The target is a DUF6292 domain-containing protein from Saccharomonospora.

Target sequence: MEWELGSADPVVRGLRNYVRNVVETLGLNGDSSFVQSEPLTLYLAVDGHLPDYPNRDVALLWDEQHGWAGALETGCGEDLIVVSYLGDDPLPKPEIVAAYTVALLRGESPGQPVPPEFPVAEVRRGLRWMARTPDLAGSVGGRRGGAGEPVVGVPAKAS

Starting minibinder sequence: MSQAALYFEAYRKSRELAKEEGIEDFEIEVQFSTDPENPNMYAVQLYRFDGTPLVQVYYEIQPQ

Folding the sequences together gives this model.
């Protein structure tokens, strides 16, 4: 066989790190998702239904060209129907993905209907960075010092 | 076979594998074959959250 799993490829490792933070933010477990290296893709099963489609399961899809998308599953899993694309950023912070997901489940029509096109090389560069920094939530900087507001000095987190 | 059917099979098999192995906290990597001599195959790799590989199994795609 010509393909290998468990690769040390930092792009794939970065994607696993990223999806772990996303599923945690959504209150899901790692068993709700998988990654694939070729093509570089991510599938994430989401709890809930769109109000207009109460009998169809919901999934989030990701690929390096189009970023995140919300999709409907048939009960038998034959087809995925893309409802919208998140847009703007192929690798947004996990809370942005979570807000998009919540809006989908509330029937709010978030995102955009036309798939965006992202520069794959820049997406992969971001994923390689995430392989080196497993905690992508920015939780250290995002808490504003914990005990109070920053008074002087360097921001706790770049965003 | 449609992309959705392949994703559901791989997802279902990955969770069955974890159950058979008694693994509760894991991440899933899937790879569908790009080898024309083995076109109906895919592989599943489970990892711990720290990236430690746990188990790897190859499956043949089952028409359903």
């Amino acid at each position: 066989m010509e393909w290998e799993l468990g690769s040390a490829d930092p792009v794939v490792r970065g994607l696993r790190n990223y999806v772990r933070n996303v599923v945690e933010t959504l209150g899901l477990n790692g068993d709700s998702s998988f990654v694939q290296s070729e093509p570089l893709t991510l599938y994430l099963a989401v709890d809930g239904h769109l109000p207009d489609y109460p009998n169809r399961d919901v999934a989030l899809l990701w690929d390096e060209q189009h970023g995140w998308a919300g999709a409907l599953e048939t009960g038998c899993g034959e087809d995925l129907i893309v409802v919208s694309y998140l847009g703007d950023d192929p690798l947004p912070k996990p809370e942005i993905v979570a807000a998009y997901t919540v809006a989908l489940l509330r029937g709010e029509s978030p995102g955009q209907p036309v798939p965006p096109e992202f520069p794959v090389a820049e997406v992969r560069r971001g994923l390689r960075w995430m392989a080196r920094t497993p905690d992508l939530a920015g939780s250290v900087g995002g808490r504003r010092g914990g005990a109070g507001e920053p008074v002087v000095g360097v921001p706790a987190k770049a965003s | 076979m449609s992309q959705a059917a392949l994703y559901f099979e791989a997802y279902r098999k990955s969770r069955e594998l974890a159950k058979e192995e008694g693994i509760e906290d894991f991440e899933i990597e899937v790879q569908f074959s790009t080898d024309p001599e083995n076109p109906n195959m895919y592989a599943v790799q489970l990892y711990r959250f720290d990236g430690t590989p746990l188990v790897q199994v190859y499956y043949e795609i089952q028409p359903q």

All structures and binding outcomes here are predicted by computation rather than measured.

The first round puts lysine in place of the binder's Phe49, and computed binding goes up. This loop position keeps its backbone hydrogen bond to target Arg20 and gains a salt bridge to target Glu24. A polar group that does not repel the glutamate may suit this charged spot better than a bare phenyl ring. The variant becomes the parent sequence, on which further mutations are made.

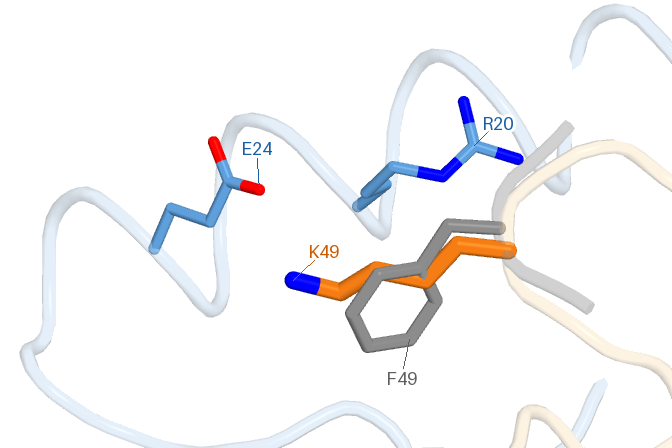
Lysine (orange) in place of binder Phe49 (gray), with target Arg20 and Glu24 in blue. Dashes in these pictures mark polar contacts in a single prediction; some don't hold up in repeat predictions, and the text doesn't count them.

With valine in place of Glu29, on the binder's first strand, predicted affinity is lower. The glutamate lies against target Leu5 and Val35 and hydrogen-bonds to the backbone of Gly6, whereas valine touches only target Arg16. The short, branched side chain probably cannot span the same surface, and Glu29 stays.

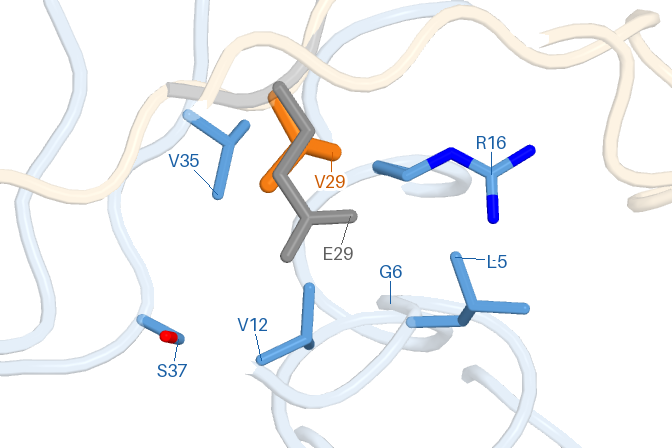
Valine in place of Glu29, with target Leu5, Gly6, Arg16 and Val35.

Tryptophan in place of Glu27, on the same strand, sends computed binding sharply down. The glutamate forms a salt bridge with target Arg20, which an indole cannot replace. That loss is a plausible cause, although the variant has no reliable bound structure to inspect. It is set aside.

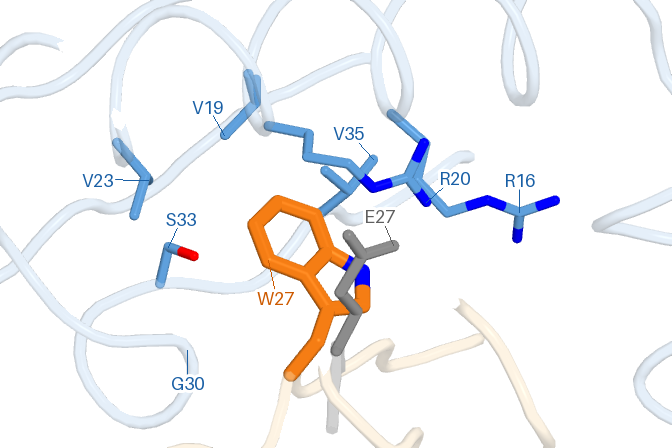
Tryptophan in place of Glu27, with target Arg16, Val19, Arg20 and Val23.

The next round combines histidine in place of Glu29 with asparagine in place of Ser33, and predicted affinity is much lower. In the parent sequence, Glu29 meets target Leu5, Gly6 and Val35, while Ser33, in a loop, rests on target Trp3. The double mutant cannot be placed with confidence, and neither mutation can be blamed alone. Both are dropped.

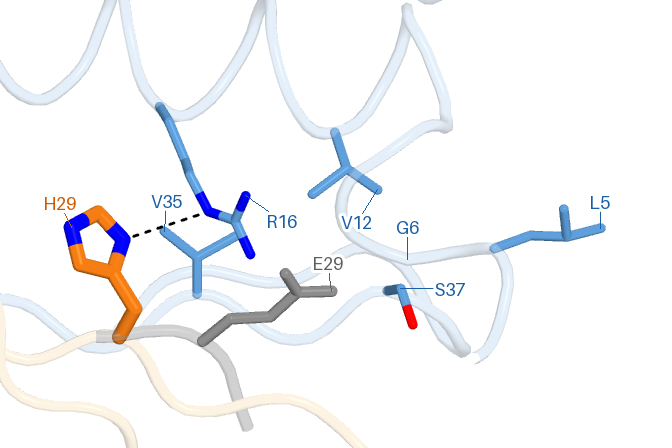
Histidine in place of Glu29, with target Leu5, Gly6, Arg16 and Val35.

Computed binding goes down steeply with aspartate in place of Lys49. No dependable complex emerges, but the mutation puts a negative charge where lysine pairs with target Glu24, so repulsion is a reasonable suspicion. The lysine remains.

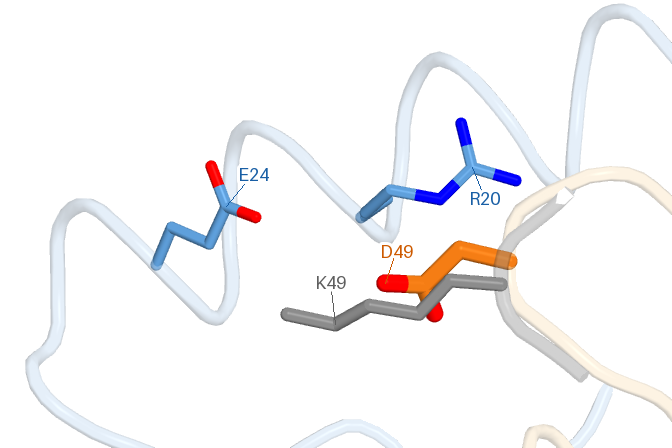
Aspartate in place of Lys49, laid onto the earlier design's pose, with target Arg20 and Glu24.

Arginine in place of Gln31, on the first strand, gives lower predicted affinity. Glutamine fits among target Trp3, Leu5, Gln36 and Glu38, hydrogen-bonding to Ser37 and the backbone of Glu38. The longer, charged arginine may not fit that network, though its binding mode is too uncertain to tell. Gln31 is retained.

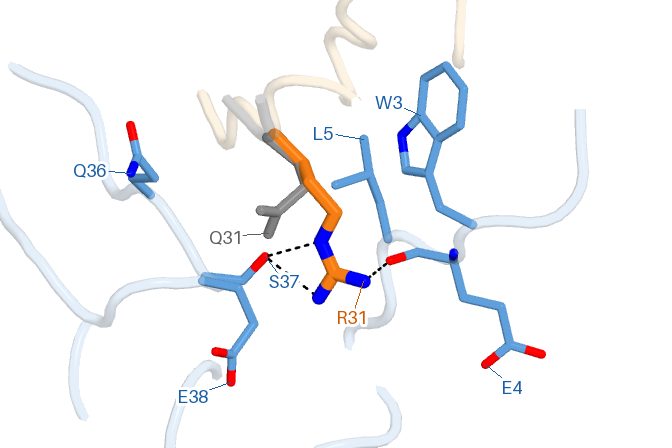
Arginine in place of Gln31, with target Trp3, Leu5, Gln36, Ser37 and Glu38.

Isoleucine in place of Phe26 comes together with asparagine in place of Gln45, and computed binding goes down a long way. Phe26, in a loop, leans on target Asp31, and Gln45, on the second strand, touches target Leu5. Both replacements are smaller and might lose those contacts, but there is no trustworthy pose and their effects cannot be separated. Neither is kept.

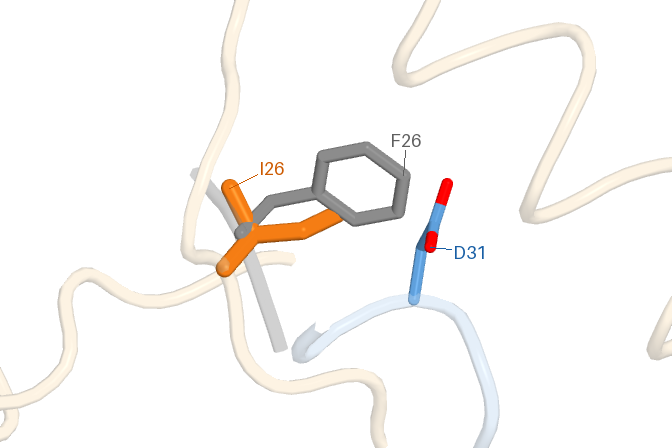
Isoleucine in place of Phe26, with target Asp31.

Predicted affinity is higher with lysine in place of Phe8, on the binder's first helix. The phenyl ring sits against target Glu73 without answering its charge. Lysine preserves the contact and adds a salt bridge, which likely makes it a better match for this acidic surface. Lys8 joins the parent sequence.

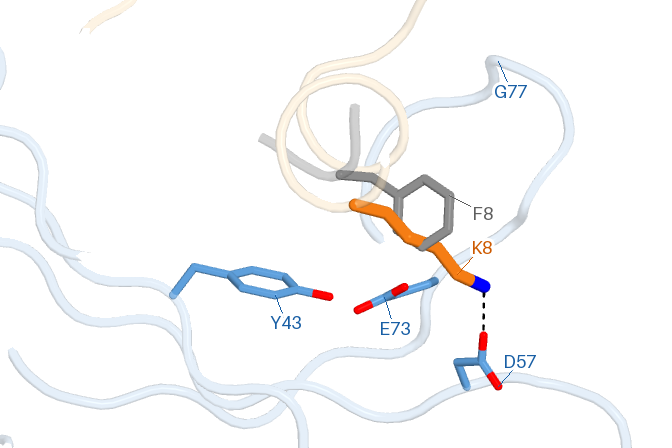
Lysine in place of Phe8, with target Tyr43, Asp57, Glu73 and Gly77.

On this background, tryptophan in place of Glu27 is tried again, and computed binding goes down. The indole lies across target Val19, Arg20, Val23 and Gly30, but the glutamate's salt bridges, now to both Arg16 and Arg20, are gone. Added nonpolar contact apparently does not repay the lost charge pairing, so Glu27 stays.

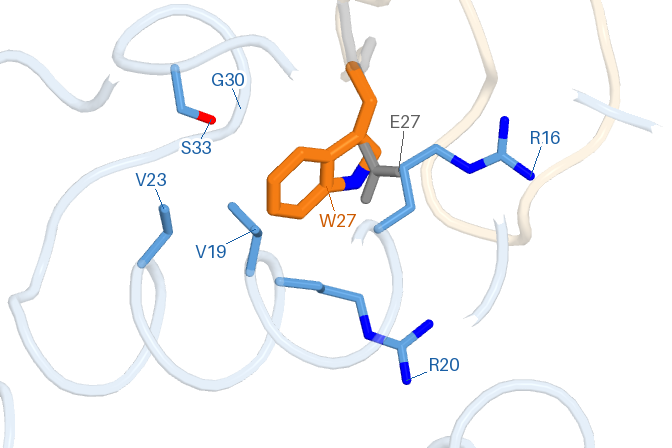
Tryptophan in place of Glu27, with target Arg16, Val19, Arg20, Val23 and Gly30.

Arginine in place of Lys49 leaves predicted affinity about the same. It reproduces the salt bridge to target Glu24 and the backbone hydrogen bond to target Arg20, while bringing its own positive charge close to that arginine. The two bases seem roughly interchangeable here, and the parent sequence keeps lysine.

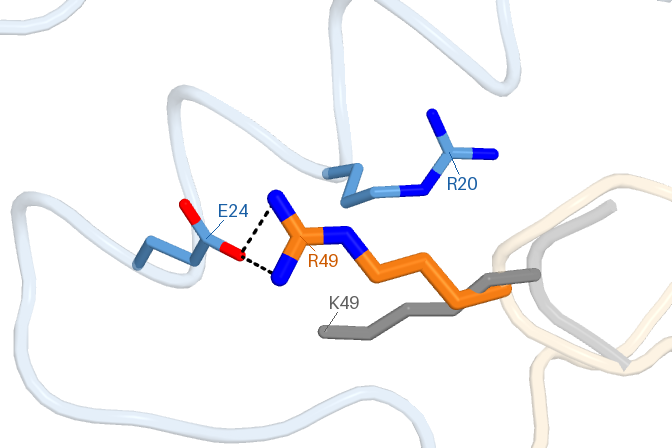
Arginine in place of Lys49, with target Arg20 and Glu24.

With glutamate in place of Gln31, predicted affinity is far lower. The side chain still touches target Leu5 and Gln36 and hydrogen-bonds to Ser37, but it loses contact with Glu38, including the hydrogen bond to its backbone. Glutamate has glutamine's shape without its hydrogen-bond donor, and its charge is probably unwelcome beside another acid. The mutation is discarded.

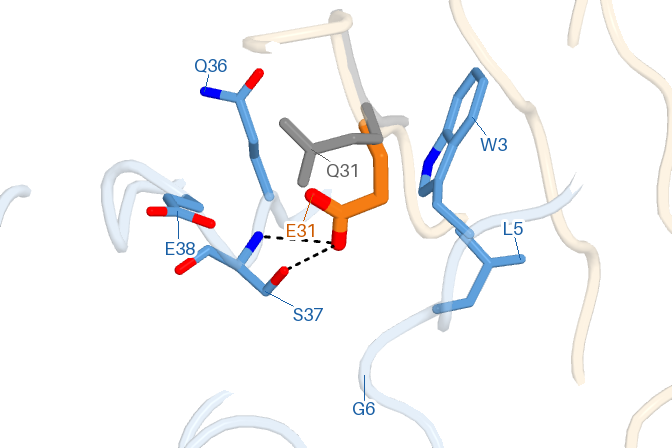
Glutamate in place of Gln31, with target Leu5, Gln36, Ser37 and Glu38.

Lysine in place of Tyr7, on the first helix, brings computed binding down. Tyrosine nestles against target Phe34 and Tyr43, while lysine reaches only Phe34. A flexible, charged chain is presumably a poorer cover for this aromatic patch, and the tyrosine is retained.

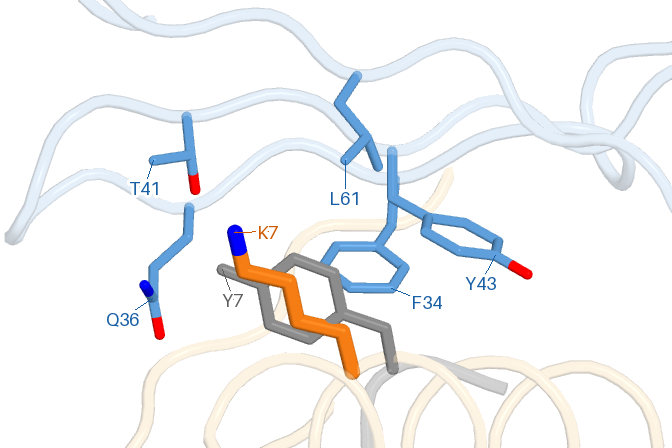
Lysine in place of Tyr7, with target Phe34 and Tyr43.

One helical turn along, leucine in place of Tyr11 makes predicted affinity much higher. Tyrosine contacts target Asp31, Ser32, Phe34, Tyr43 and Ala45 and hydrogen-bonds to the Asp31 backbone. Leucine gives up Asp31 and Ala45 and picks up target Ser33. Nearby, binder Gln3 and Ala4 gain backbone hydrogen bonds to target Asp79, and binder Tyr7 reaches target Leu80, suggesting that the smaller side chain lets the helix seat better. Leu11 is carried forward.

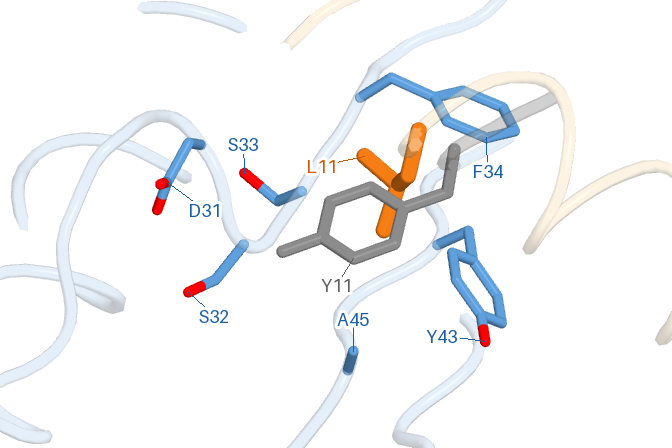
Leucine in place of Tyr11, with target Asp31, Ser32, Ser33, Phe34, Tyr43 and Ala45.

Computed binding holds about steady with tyrosine in place of Lys49. The contacts with target Arg20 survive, the salt bridge to Glu24 disappears, and binder Glu27 regains one to target Arg16 that lapsed in the previous round. Pairing with Glu24 therefore looks dispensable on this background, though Lys49 stays.

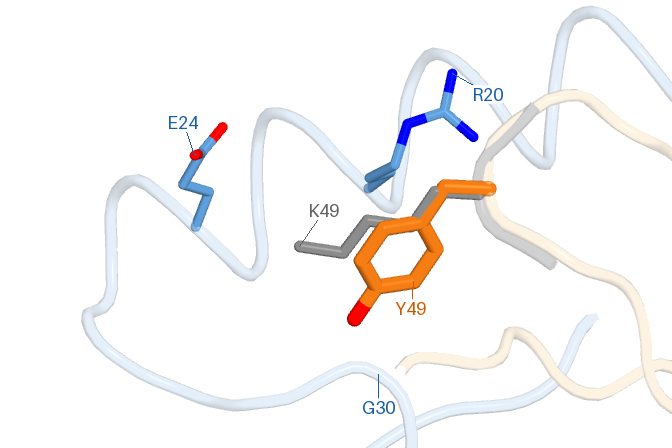
Tyrosine in place of Lys49, with target Arg20, Glu24 and Gly30.

Methionine in place of Ala4, early in the first helix, makes no real difference to predicted affinity. It keeps alanine's contact with target Leu80 and extends to Ala59 and Glu73, but the backbone hydrogen bond to Asp79 goes, as does binder Tyr7's contact with Leu80. Gains and losses may cancel, and alanine remains.

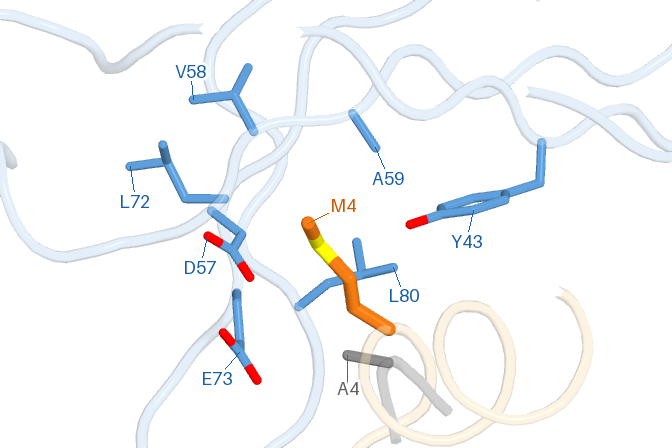
Methionine in place of Ala4, with target Ala59, Glu73 and Leu80.

With leucine in place of Glu29, computed binding is essentially unchanged. Leucine loses the hydrogen bond to target Gly6 but, unlike valine, still lies against Leu5 and Val35. Reaching that nonpolar surface seems to matter more than carrying a charge. The parent sequence keeps glutamate.

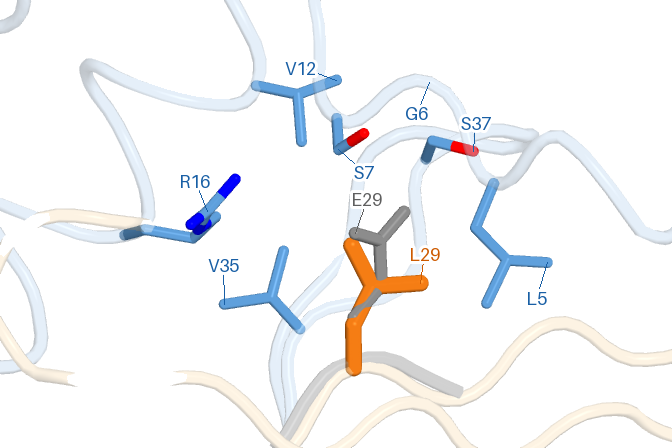
Leucine in place of Glu29, with target Leu5, Gly6 and Val35.

Phenylalanine in place of Ile28, on the first strand, gives much lower predicted affinity. Both residues touch target Asp31 and Phe34 and pair backbone to backbone with Val35, and the only loss is between binder Asn38 and target Met1. The contacts do not explain so large a drop, though the ring may be too bulky here. Ile28 stays.

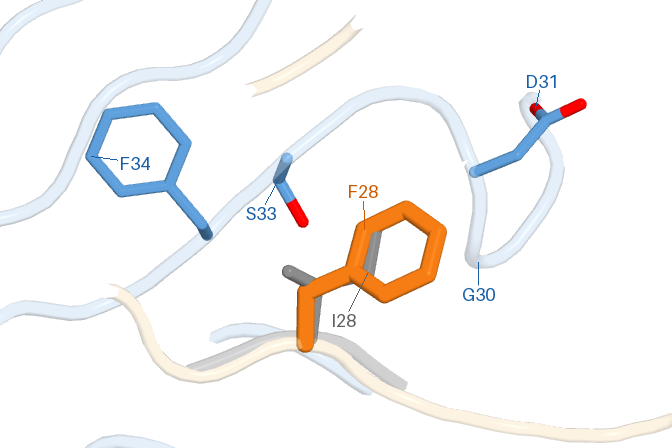
Phenylalanine in place of Ile28, with target Asp31 and Phe34.

Valine in place of Ala10 arrives with valine in place of Tyr58, and computed binding goes up. On the first helix, alanine only grazes target Phe34, whereas valine sits against it. On the third strand, Val58 keeps the tyrosine's contact with target Trp3 and loses Met1, which binder Asp35 now touches. Better coverage of Phe34 may contribute, but neither mutation is tested alone. Both are kept.

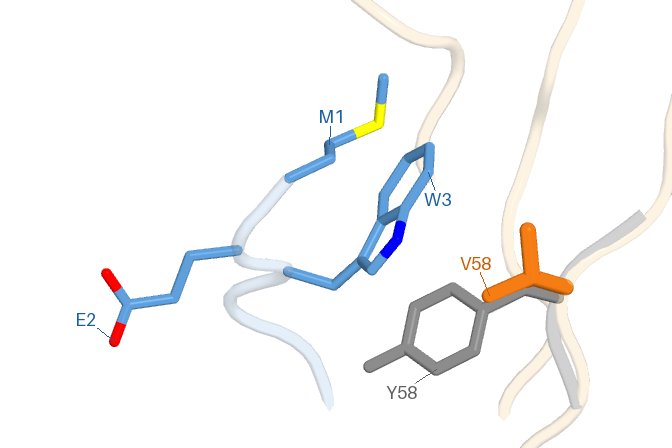
Valine in place of Tyr58, with target Met1, Glu2 and Trp3.

This variant is the best overall, with far higher predicted affinity than the start, from which it differs by Lys8, Val10, Leu11, Lys49 and Val58.

Final sequence: MSQAALYKEVLRKSRELAKEEGIEDFEIEVQFSTDPENPNMYAVQLYRKDGTPLVQVVYEIQPQ

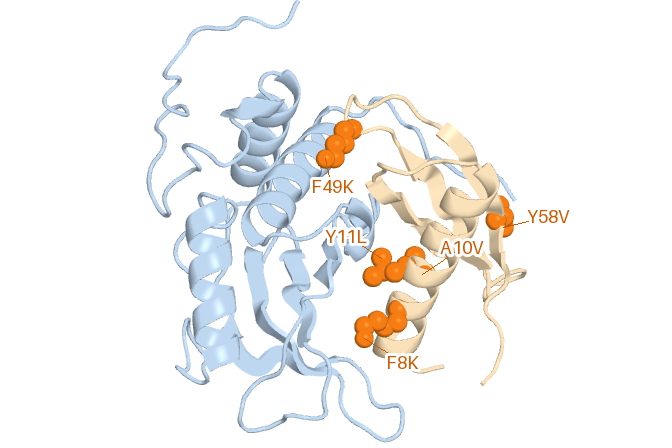
The whole final complex, with the target pale blue, the binder pale orange and the side chains that differ from the start as orange spheres.

Against this target, the predictions favor a binder strand that pairs with the backbone of target Val35 through Ile28 and Val30. Along that strand they prefer glutamate at 27 facing target Arg16 and Arg20, isoleucine at 28, and a side chain at 29, such as glutamate or leucine, that reaches target Leu5 and Val35. At 31 they favor glutamine's neutral amide, hydrogen-bonded to target Gln36, Ser37 and Glu38. On the other strands, binder Met41, Ala43, Gln45 and Val58 cover target Trp3 and Leu5.

On the binder's helix, the favored set is an aromatic residue at 7 and modest aliphatic ones at 11 and perhaps 10, around target Phe34 and Tyr43. Basic residues meet the neighboring acids: Lys8 pairs with target Glu73 or, in the final model, Asp57, and Arg15 with target Asp31. Loop position 49 accepts lysine, arginine or tyrosine. The predictions argue against an acid at 49, arginine or glutamate at 31, valine at 29, lysine at 7, and bulky rings at 11, 27 or 28.